The target was a DUF1805 domain-containing protein from Bacillota.

Target sequence: MVINVQNIELKKGSVLGIEIDYPKTKFLSITVSNIGYVMCGILDVKILDALHLERRIIAAKIPGASNLMDLLSLQITEVTETAAKIGIKVGMTGEEAINGMLDAKIPK

Starting antibody Fv, numbered sequentially along each chain: VH: QVQLVQSGAEVKKPGASVKVSCKASGYTRTGYSINWVRQAPGQGLEWMGWIIPHSGDTNYAQKVQGRVTMTADTSTSTAYMDLRSLRSDDTAVYYCARGKFIQIGNRYISDWVWGQGTTVTVSS VL: DIVMTQTPLSLSVTPGQPASISCKSSQSLANLFGYNYLYWYLQKPGQPPQLLIYEASNRDSGVPDRFSGSGSGTDFTLKISRVEAEDVGIYYCMQDFTDHVTFGQGTKVEIK

Modelled complex:
């Protein structure tokens, strides 16, 4: 099992990429510290909103990613309600959504 | 310099199906969606749905849900819209439009590039 | 789905005179930061739609300054300060606030 943790430098700041190799599965995520994350197709956005809406989770799902670069360039297919309220939309790339999270001014 | 070229006009009978193609040129195959919009004669624009070609994920307008299938072949940069059980009120020009968000300052807006349109006529 | 209602549905305008088009949405199009997901398109005869205004008030590149957009929330207006022959066509407001895009019914602008 290989765990790869990368600092990713974007125009608006640095974010953390995480890649974990499981048997026949690759877990991929990019997190903006204390704000939110984008994640590969494993993420269940509907459960986050249905059972944990009070947590105001900012998250987005990007299916079909094989590596962290794909997570930046491929498009979101589901967003949490709170992600939508700060302007993160289905159809954005992961990089676009992450830049939106870096711009977010939501108090913790 | 993205261009979308759609397949040619079609004449169909009620109950048939039609498959319209939309080929993109001059663009990468990632980071975009394909929207389908139709316009009946003398009527306004009606959004039908979108597809994200890389993932195959789709979202359909309620009015056409169950009759439409959108697909894409990323190896040829071509998207397809298949409309089944055609009725006379499906007579329209069908547009594809590439959807992408672009950054303006600290925000994103939808940036659509439109195909030329495909006329589908459904008549007895 | 968000319903977009345009008024009027048709305008006949003497060249050089102003025109004004209203668009009302069934819910607010503003995000938490006040940016509105409202667009104005012009469809000239025999052509696909072309973008005029994004975010309710910003002109797209190359759009003449006689076009201006205003409004926020649920009420939006497109103004043409002096209508010219090339402005003939159907004007649509559009929202992409949700992942289901909707258009207004269209406003046909003709030269009288």
């Amino acid at each position: 099992m290989v765990i790869n943790v990368q600092n990713i430098e974007l125009k608006k700041g640095s974010v953390l990429g995480i890649e974990i190799d499981y048997p026949k599965t690759k877990f991929l995520s990019i997190t903006v510290s204390n704000i939110g994350y984008v994640m590969c197709g494993i993420l269940d956005v509907k459960i986050l909103d249905a059972l944990h809406l009070e947590r105001r989770i900012i998250a987005a799902k990007i299916p079909g990613a094989s590596n962290l670069m794909d997570l930046l360039s491929l498009q979101i297919t589901e967003v949490t309600e709170t992600a939508a309220k700060i302007g993160i939309k289905v159809g954005m790339t992961g990089e676009e959504a992450i830049n939106g999270m870096l711009d977010a001014k939501i108090p913790k | 310099q993205v261009q979308l070229v759609q397949s040619g006009a079609e004449v169909k009978k009620p109950g048939a199906s039609v498959k319209v193609s939309c080929k993109a040129s001059g663009y990468t195959r990632t980071g975009y969606s394909i929207n389908w919009v139709r316009q009946a004669p003398g009527q306004g624009l009606e959004w039908m749905g979108w597809i994200i070609p890389h993932s195959g994920d789709t979202n359909y307008a309620q009015k056409v849900q169950g009759r439409v299938t959108m697909t894409a072949d990323t190896s040829t940069s071509t998207a397809y819209m298949d409309l089944r059980s055609l009725r006379s009120d499906d007579t329209a020009v069908y547009y594809c439009a590439r959807g992408k968000f672009i950054q303006i300052g600290n925000r994103y807006i939808s940036d659509w590039v439109w195909g030329q349109g495909t006329t589908v006529t459904v008549s007895s | 789905d968000i319903v977009m209602t345009q008024t009027p549905l048709s305008l006949s305008v003497t060249p050089g005179q102003p025109a004004s088009i209203s668009c009302k949405s069934s819910q607010s199009l503003a995000n938490l930061f006040g940016y509105n997901y409202l667009y104005w398109y012009l469809q000239k005869p025999g052509q696909p739609p072309q973008l005029l205004i994004y975010e309710a008030s910003n002109r797209d590149s190359g759009v003449p300054d006689r076009f201006s957009g205003s409004g926020s929330g649920t009420d939006f207006t497109l103004k043409i300060s002096r209508v010219e022959a090339e402005d003939v066509g159907i004007y649509y407001c559009m929202q992409d606030f949700t992942d289901h895009v909707t258009f207004g019914q269209g406003t046909k602008v003709e030269i009288k």

Every structure and binding effect described here was predicted by computation, not measured.

## Step 1: VH 54 and 57

In this binder, VH H54S and D57V together were predicted to boost binding. Both sat in CDR-H2. The histidine had only packed against target L74, whereas the smaller serine kept that contact and hydrogen-bonded to both the side chain and backbone of target Q75. Valine lay against target T77 as the aspartate had, plausibly a better fit because it brought no charge to desolvate. Hydrogen bonds also shifted elsewhere, and neither mutation could be credited alone. The pair became part of the working design.

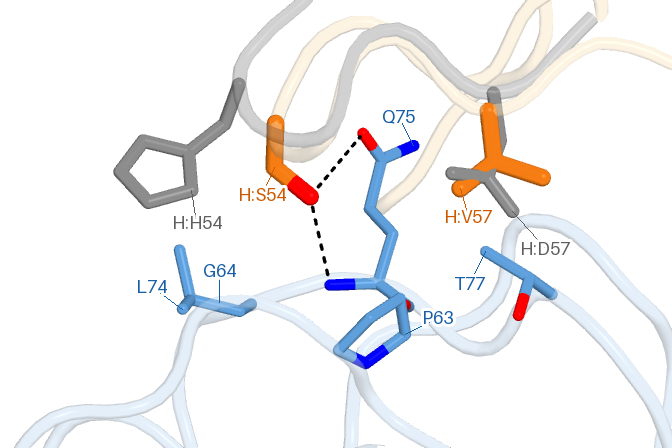
VH H54S and D57V near target L74, Q75 and T77, with old side chains gray, new ones orange and target residues blue. Dashes in these pictures mark polar contacts in a single prediction; a bond that most other predictions lack is treated as absent in the text.

## Step 2: VH 53

With VH P53T in place, predicted binding rose. The contacts did not explain it: threonine, like proline, only grazed target Q75, and three backbone hydrogen bonds gained in the previous step disappeared. Removing the proline may have let CDR-H2 settle more comfortably. The mutation was kept.

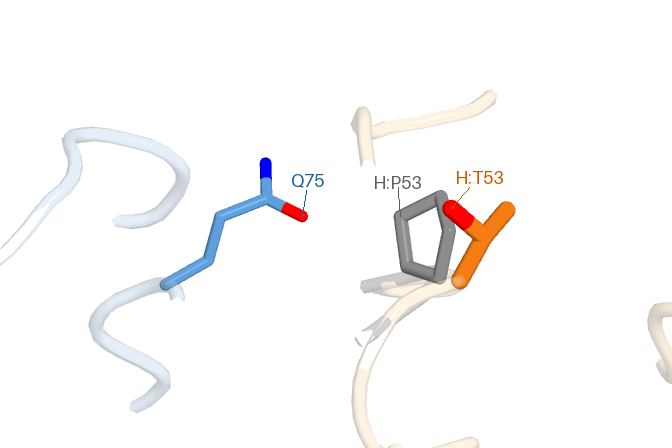
VH P53T beside target Q75.

## Step 3: VH 31 and VL 37

The variant with VH G31R and VL Y37D was expected to bind more strongly than the working design. In CDR-H1, glycine had just brushed target Q75, while arginine reached across to pack on target T93. In CDR-L1, tyrosine had packed on target G87 and K89 and hydrogen-bonded to the backbone of A84 and G87. Aspartate traded all that for a salt bridge with K89, a natural partner for an acid. VH S54 also regained its backbone hydrogen bond to target Q75. Both mutations were carried forward, their separate contributions unknown.

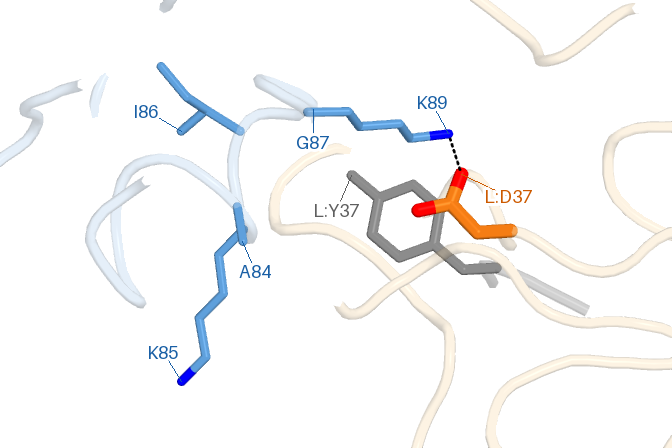
VL Y37D near target A84, G87 and K89.

## Step 4: VH 108

VH Y108D was predicted to reduce binding sharply, and no reliable bound arrangement emerged. This CDR-H3 tyrosine had rested on target M92 and E96. Aspartate presumably failed to cover the methionine while also bringing a negative charge toward the glutamate. The tyrosine stayed.

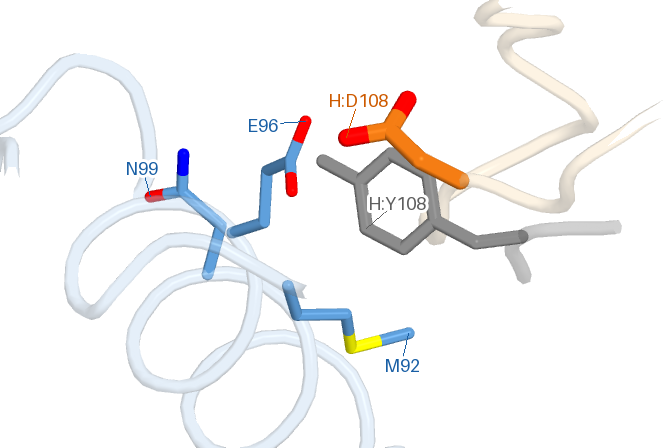
VH Y108D near target M92, E96 and N99.

## Step 5: VH 52 and 54

With VH I52K and S54N in place, predicted binding fell steeply, and the antibody could not be placed with confidence. Isoleucine had packed against target Q75, T77 and V90, an uncharged patch likely to be a poor home for lysine. Asparagine may also have been too large to reproduce the serine's hydrogen bonds to Q75. Either could have been responsible, and both were dropped.

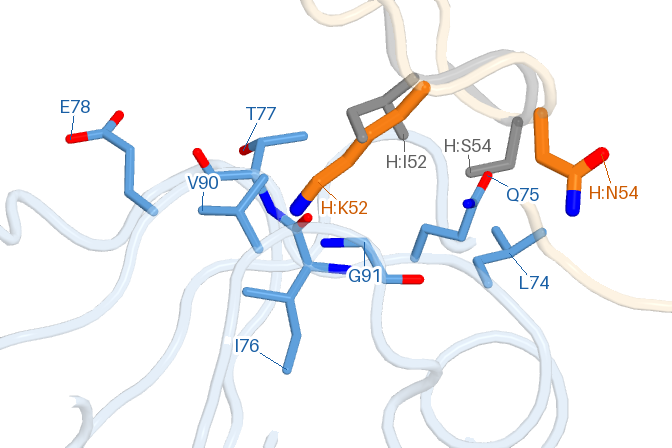
VH I52K and S54N laid onto the earlier design's pose, near target L74, Q75, T77 and V90.

## Step 6: VL 33 and 37

For VL F33L with D37S, modelled binding was on par with the working design's. Phenylalanine, in CDR-L1, had touched target I86 and A104, and leucine kept only I86. Serine gave up the salt bridge and scarcely reached target K89. That the two losses passed unnoticed suggested neither contact was essential. The working design was unchanged.

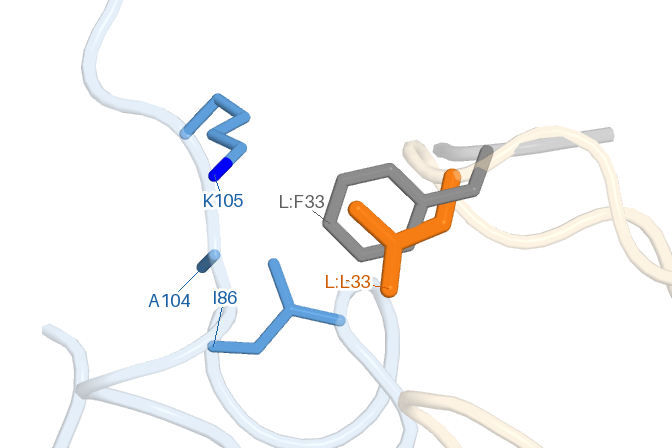
VL F33L near target I86 and A104.

## Step 7: VH 30

VH T30D made no appreciable difference to predicted binding. Neither threonine nor aspartate held a lasting contact with the target from this CDR-H1 position, so the new charge probably just met solvent. It was not adopted.

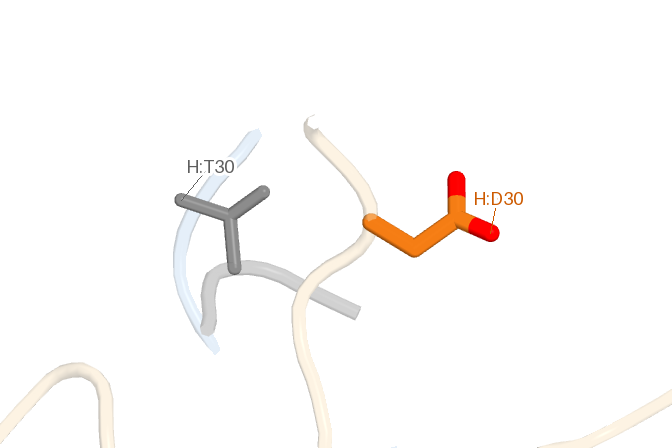
VH T30D, with the old binder laid onto the new pose and no target residue near enough to draw.

## Step 8: VL 33

With VL F33E in place, computed binding stayed level. Glutamate abandoned the ring's packing on target I86 and A104 and hydrogen-bonded to the backbone of target K105 instead. Swapping an aromatic for an acid so cheaply pointed to an exposed, forgiving edge of the interface. Phenylalanine was retained.

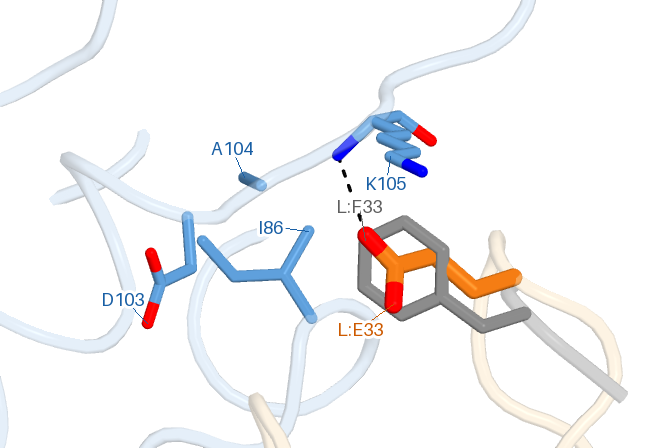
VL F33E near target I86, A104 and K105.

## Step 9: VH 101 and VL 96

The VH F101G and VL D96W variant was expected to bind far more weakly than the working design. The CDR-H3 phenylalanine had lain across target K89, G91 and M92, and glycine held on to nothing. In CDR-L3, tryptophan replaced the aspartate's salt bridge to target K89 with a backbone hydrogen bond and packed on target V90. The antibody shifted, and new contacts, including a salt bridge from VH R29 to target E96, did not compensate. Losing the ring and the acid together probably loosened the grip on this target loop. The pair was discarded.

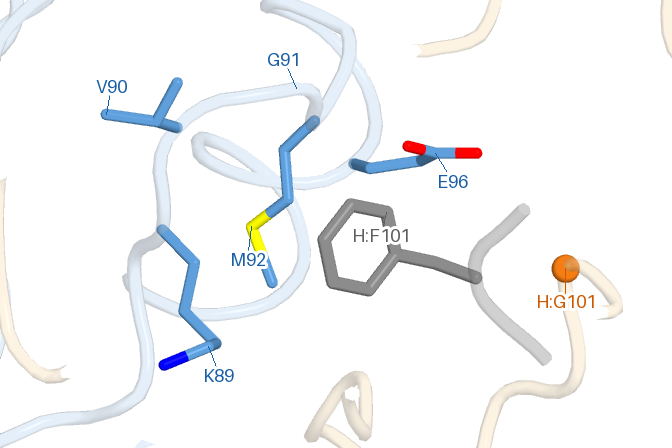
VH F101G near target K89, G91 and M92.

## Step 10: VH 108

In this binder, VH Y108V reduced predicted binding. Valine packed on target G87 and K89 instead of M92 and E96, and VH N106 lost touch with target D103, although new hydrogen bonds formed elsewhere. A short hydrophobic side chain apparently could not span the surface that tyrosine covered, so it was not kept.

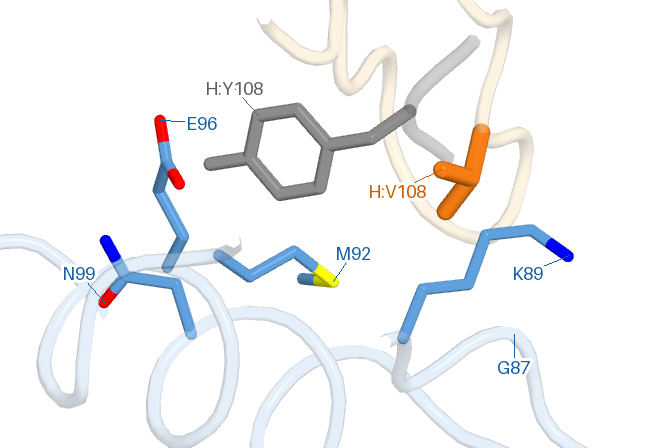
VH Y108V near target G87, K89, M92 and E96.

## Step 11: VL 31 and 37

With VL N31D and D37E in place, predicted binding held steady. The new CDR-L1 aspartate packed on target K85 as asparagine had, without forming a salt bridge. The longer glutamate kept the bridge to target K89 and added packing, and VL Y39 gained a hydrogen bond to the same lysine. These extra contacts brought no evident benefit, and neither mutation was taken up.

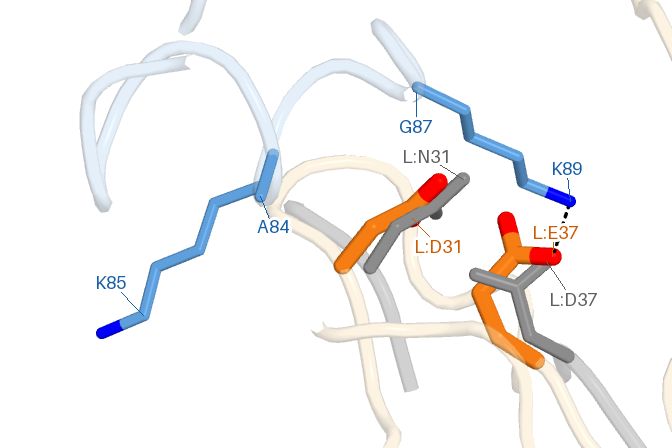
VL N31D and D37E near target K85 and K89.

## Step 12: VL 33 and 37

For VL F33I with D37S, expected binding matched the working design's. Isoleucine only skimmed target K85 and I86, and serine again forfeited the salt bridge to target K89. As in step 6, this part of CDR-L1 seemed able to shed contacts at little cost. The working design stood.

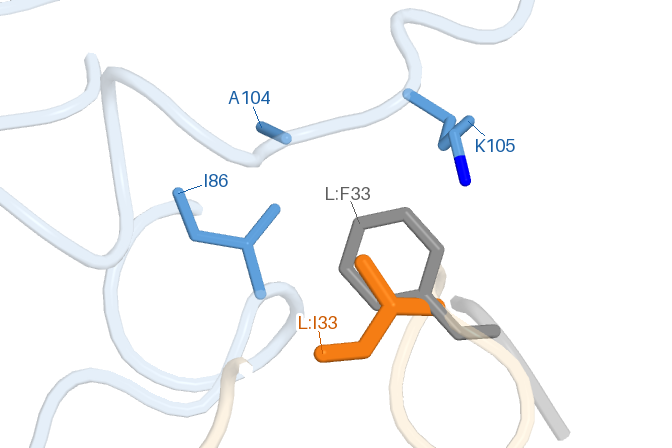
VL F33I near target I86 and A104.

## Step 13: VH 31 and 32

VH R31Y and Y32H together left predicted binding essentially unaltered. Tyrosine at 31 packed on target L74 and Q75 rather than T93, perhaps an even exchange. Position 32 hydrogen-bonded to target Q75 through its own backbone, which histidine could do just as well. Neither was carried forward.

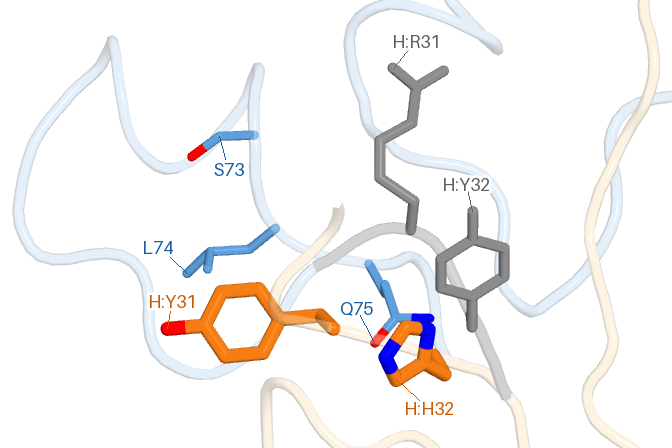
VH R31Y and Y32H near target L74 and Q75, with the old binder laid onto the new pose.

## Step 14: VH 52 and VL 97

With VH I52W and VL F97L in place, predicted binding dropped drastically, leaving no trustworthy model of the complex. Tryptophan may have been too bulky for the isoleucine's spot against target Q75, T77 and V90. The CDR-L3 phenylalanine had packed on target K85, however, so its replacement could also have mattered. Both were rejected.

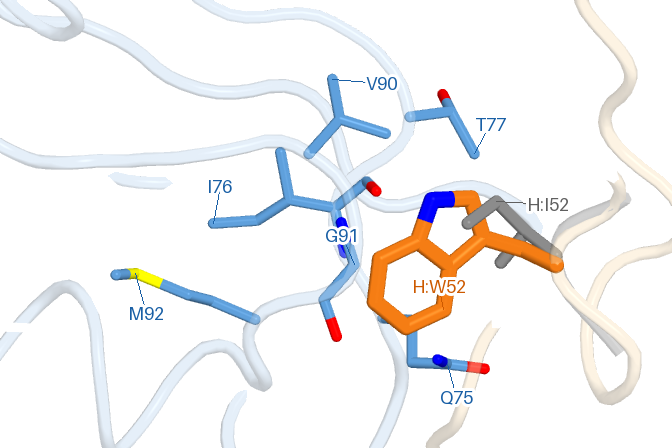
VH I52W laid onto the earlier design's pose, near target Q75, T77 and V90.

## Step 15: VH 32 and 108

The VH Y32H and Y108F variant was expected to bind more weakly than the working design. Histidine preserved the backbone hydrogen bond to target Q75. Phenylalanine still packed on target M92 and E96 and even added a backbone hydrogen bond to K89, so the contacts offered no explanation. Since Y32H had been tolerated in step 13, suspicion fell on the missing hydroxyl at 108, though Y108F was never tested alone. Both tyrosines stayed.

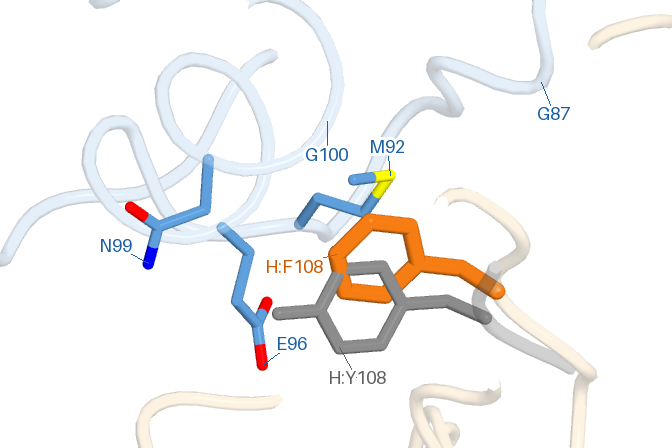
VH Y108F near target M92 and E96.

## Step 16: VH 31 and VL 33

VH R31Y with VL F33N had no clear effect on predicted binding. Tyrosine again exchanged target T93 for L74 and Q75, and asparagine replaced the ring's packing with a hydrogen bond to the backbone of target I86. VH R29 picked up a salt bridge to target E96. Both positions again looked permissive, and the pair was not adopted.

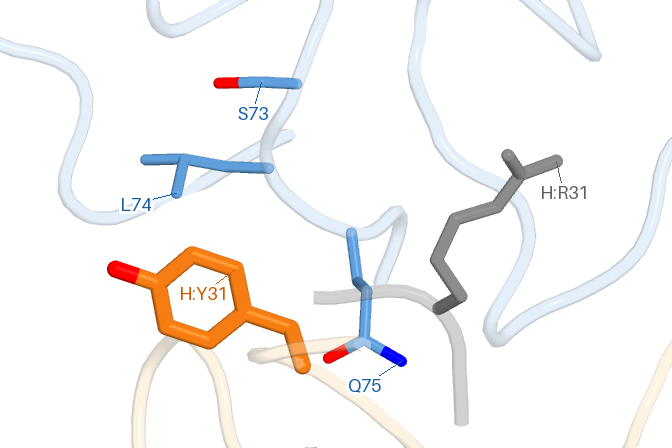
VH R31Y near target L74 and Q75, with the old binder laid onto the new pose.

## What the target wanted

The best design overall came from step 3 and carried VH G31R, P53T, H54S and D57V with VL Y37D. It was predicted to bind far better than the starting antibody, with moderate confidence in the modelled interface.

Final sequence: VH: QVQLVQSGAEVKKPGASVKVSCKASGYTRTRYSINWVRQAPGQGLEWMGWIITSSGVTNYAQKVQGRVTMTADTSTSTAYMDLRSLRSDDTAVYYCARGKFIQIGNRYISDWVWGQGTTVTVSS VL: DIVMTQTPLSLSVTPGQPASISCKSSQSLANLFGYNDLYWYLQKPGQPPQLLIYEASNRDSGVPDRFSGSGSGTDFTLKISRVEAEDVGIYYCMQDFTDHVTFGQGTKVEIK

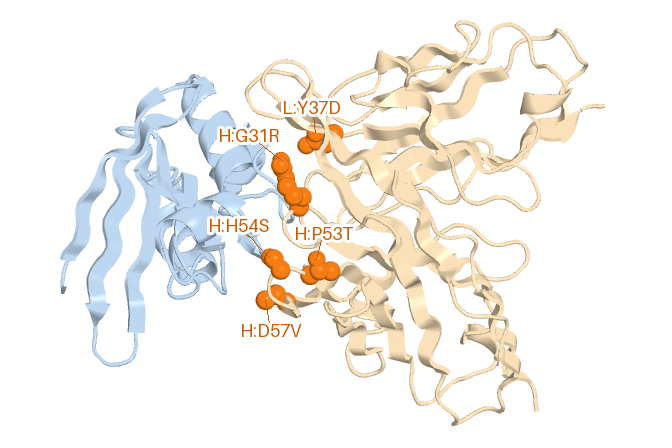
The whole final complex, with the target pale blue, the binder pale orange and side chains that differ from the start as orange spheres.

The predictions favored aromatic cover from CDR-H3 over the target's K89 to E96 stretch. The clearest case was tyrosine at VH 108, against target M92 and E96, with phenylalanine at VH 101 probably important beside it. On target L74, Q75 and T77, they favored compact, uncharged CDR-H2 side chains: isoleucine at VH 52, threonine at 53, a hydrogen-bonding serine at 54 and valine at 57. Of these, only the threonine was tested in isolation.

Target K89 paired with acids at VL 96 and 37, although the bridge from 37 appeared dispensable. VH W50 on target V90 and VL L32 on target K85 and I86 also belonged to the interface but were never varied. VH 30 and 31 and VL 31 and 33 tolerated the substitutions tried.

The predictions argued against shrinking or charging VH 108 and, from paired mutations only, against a charged or bulky residue at VH 52 or removing the VH 101 ring together with the VL 96 acid.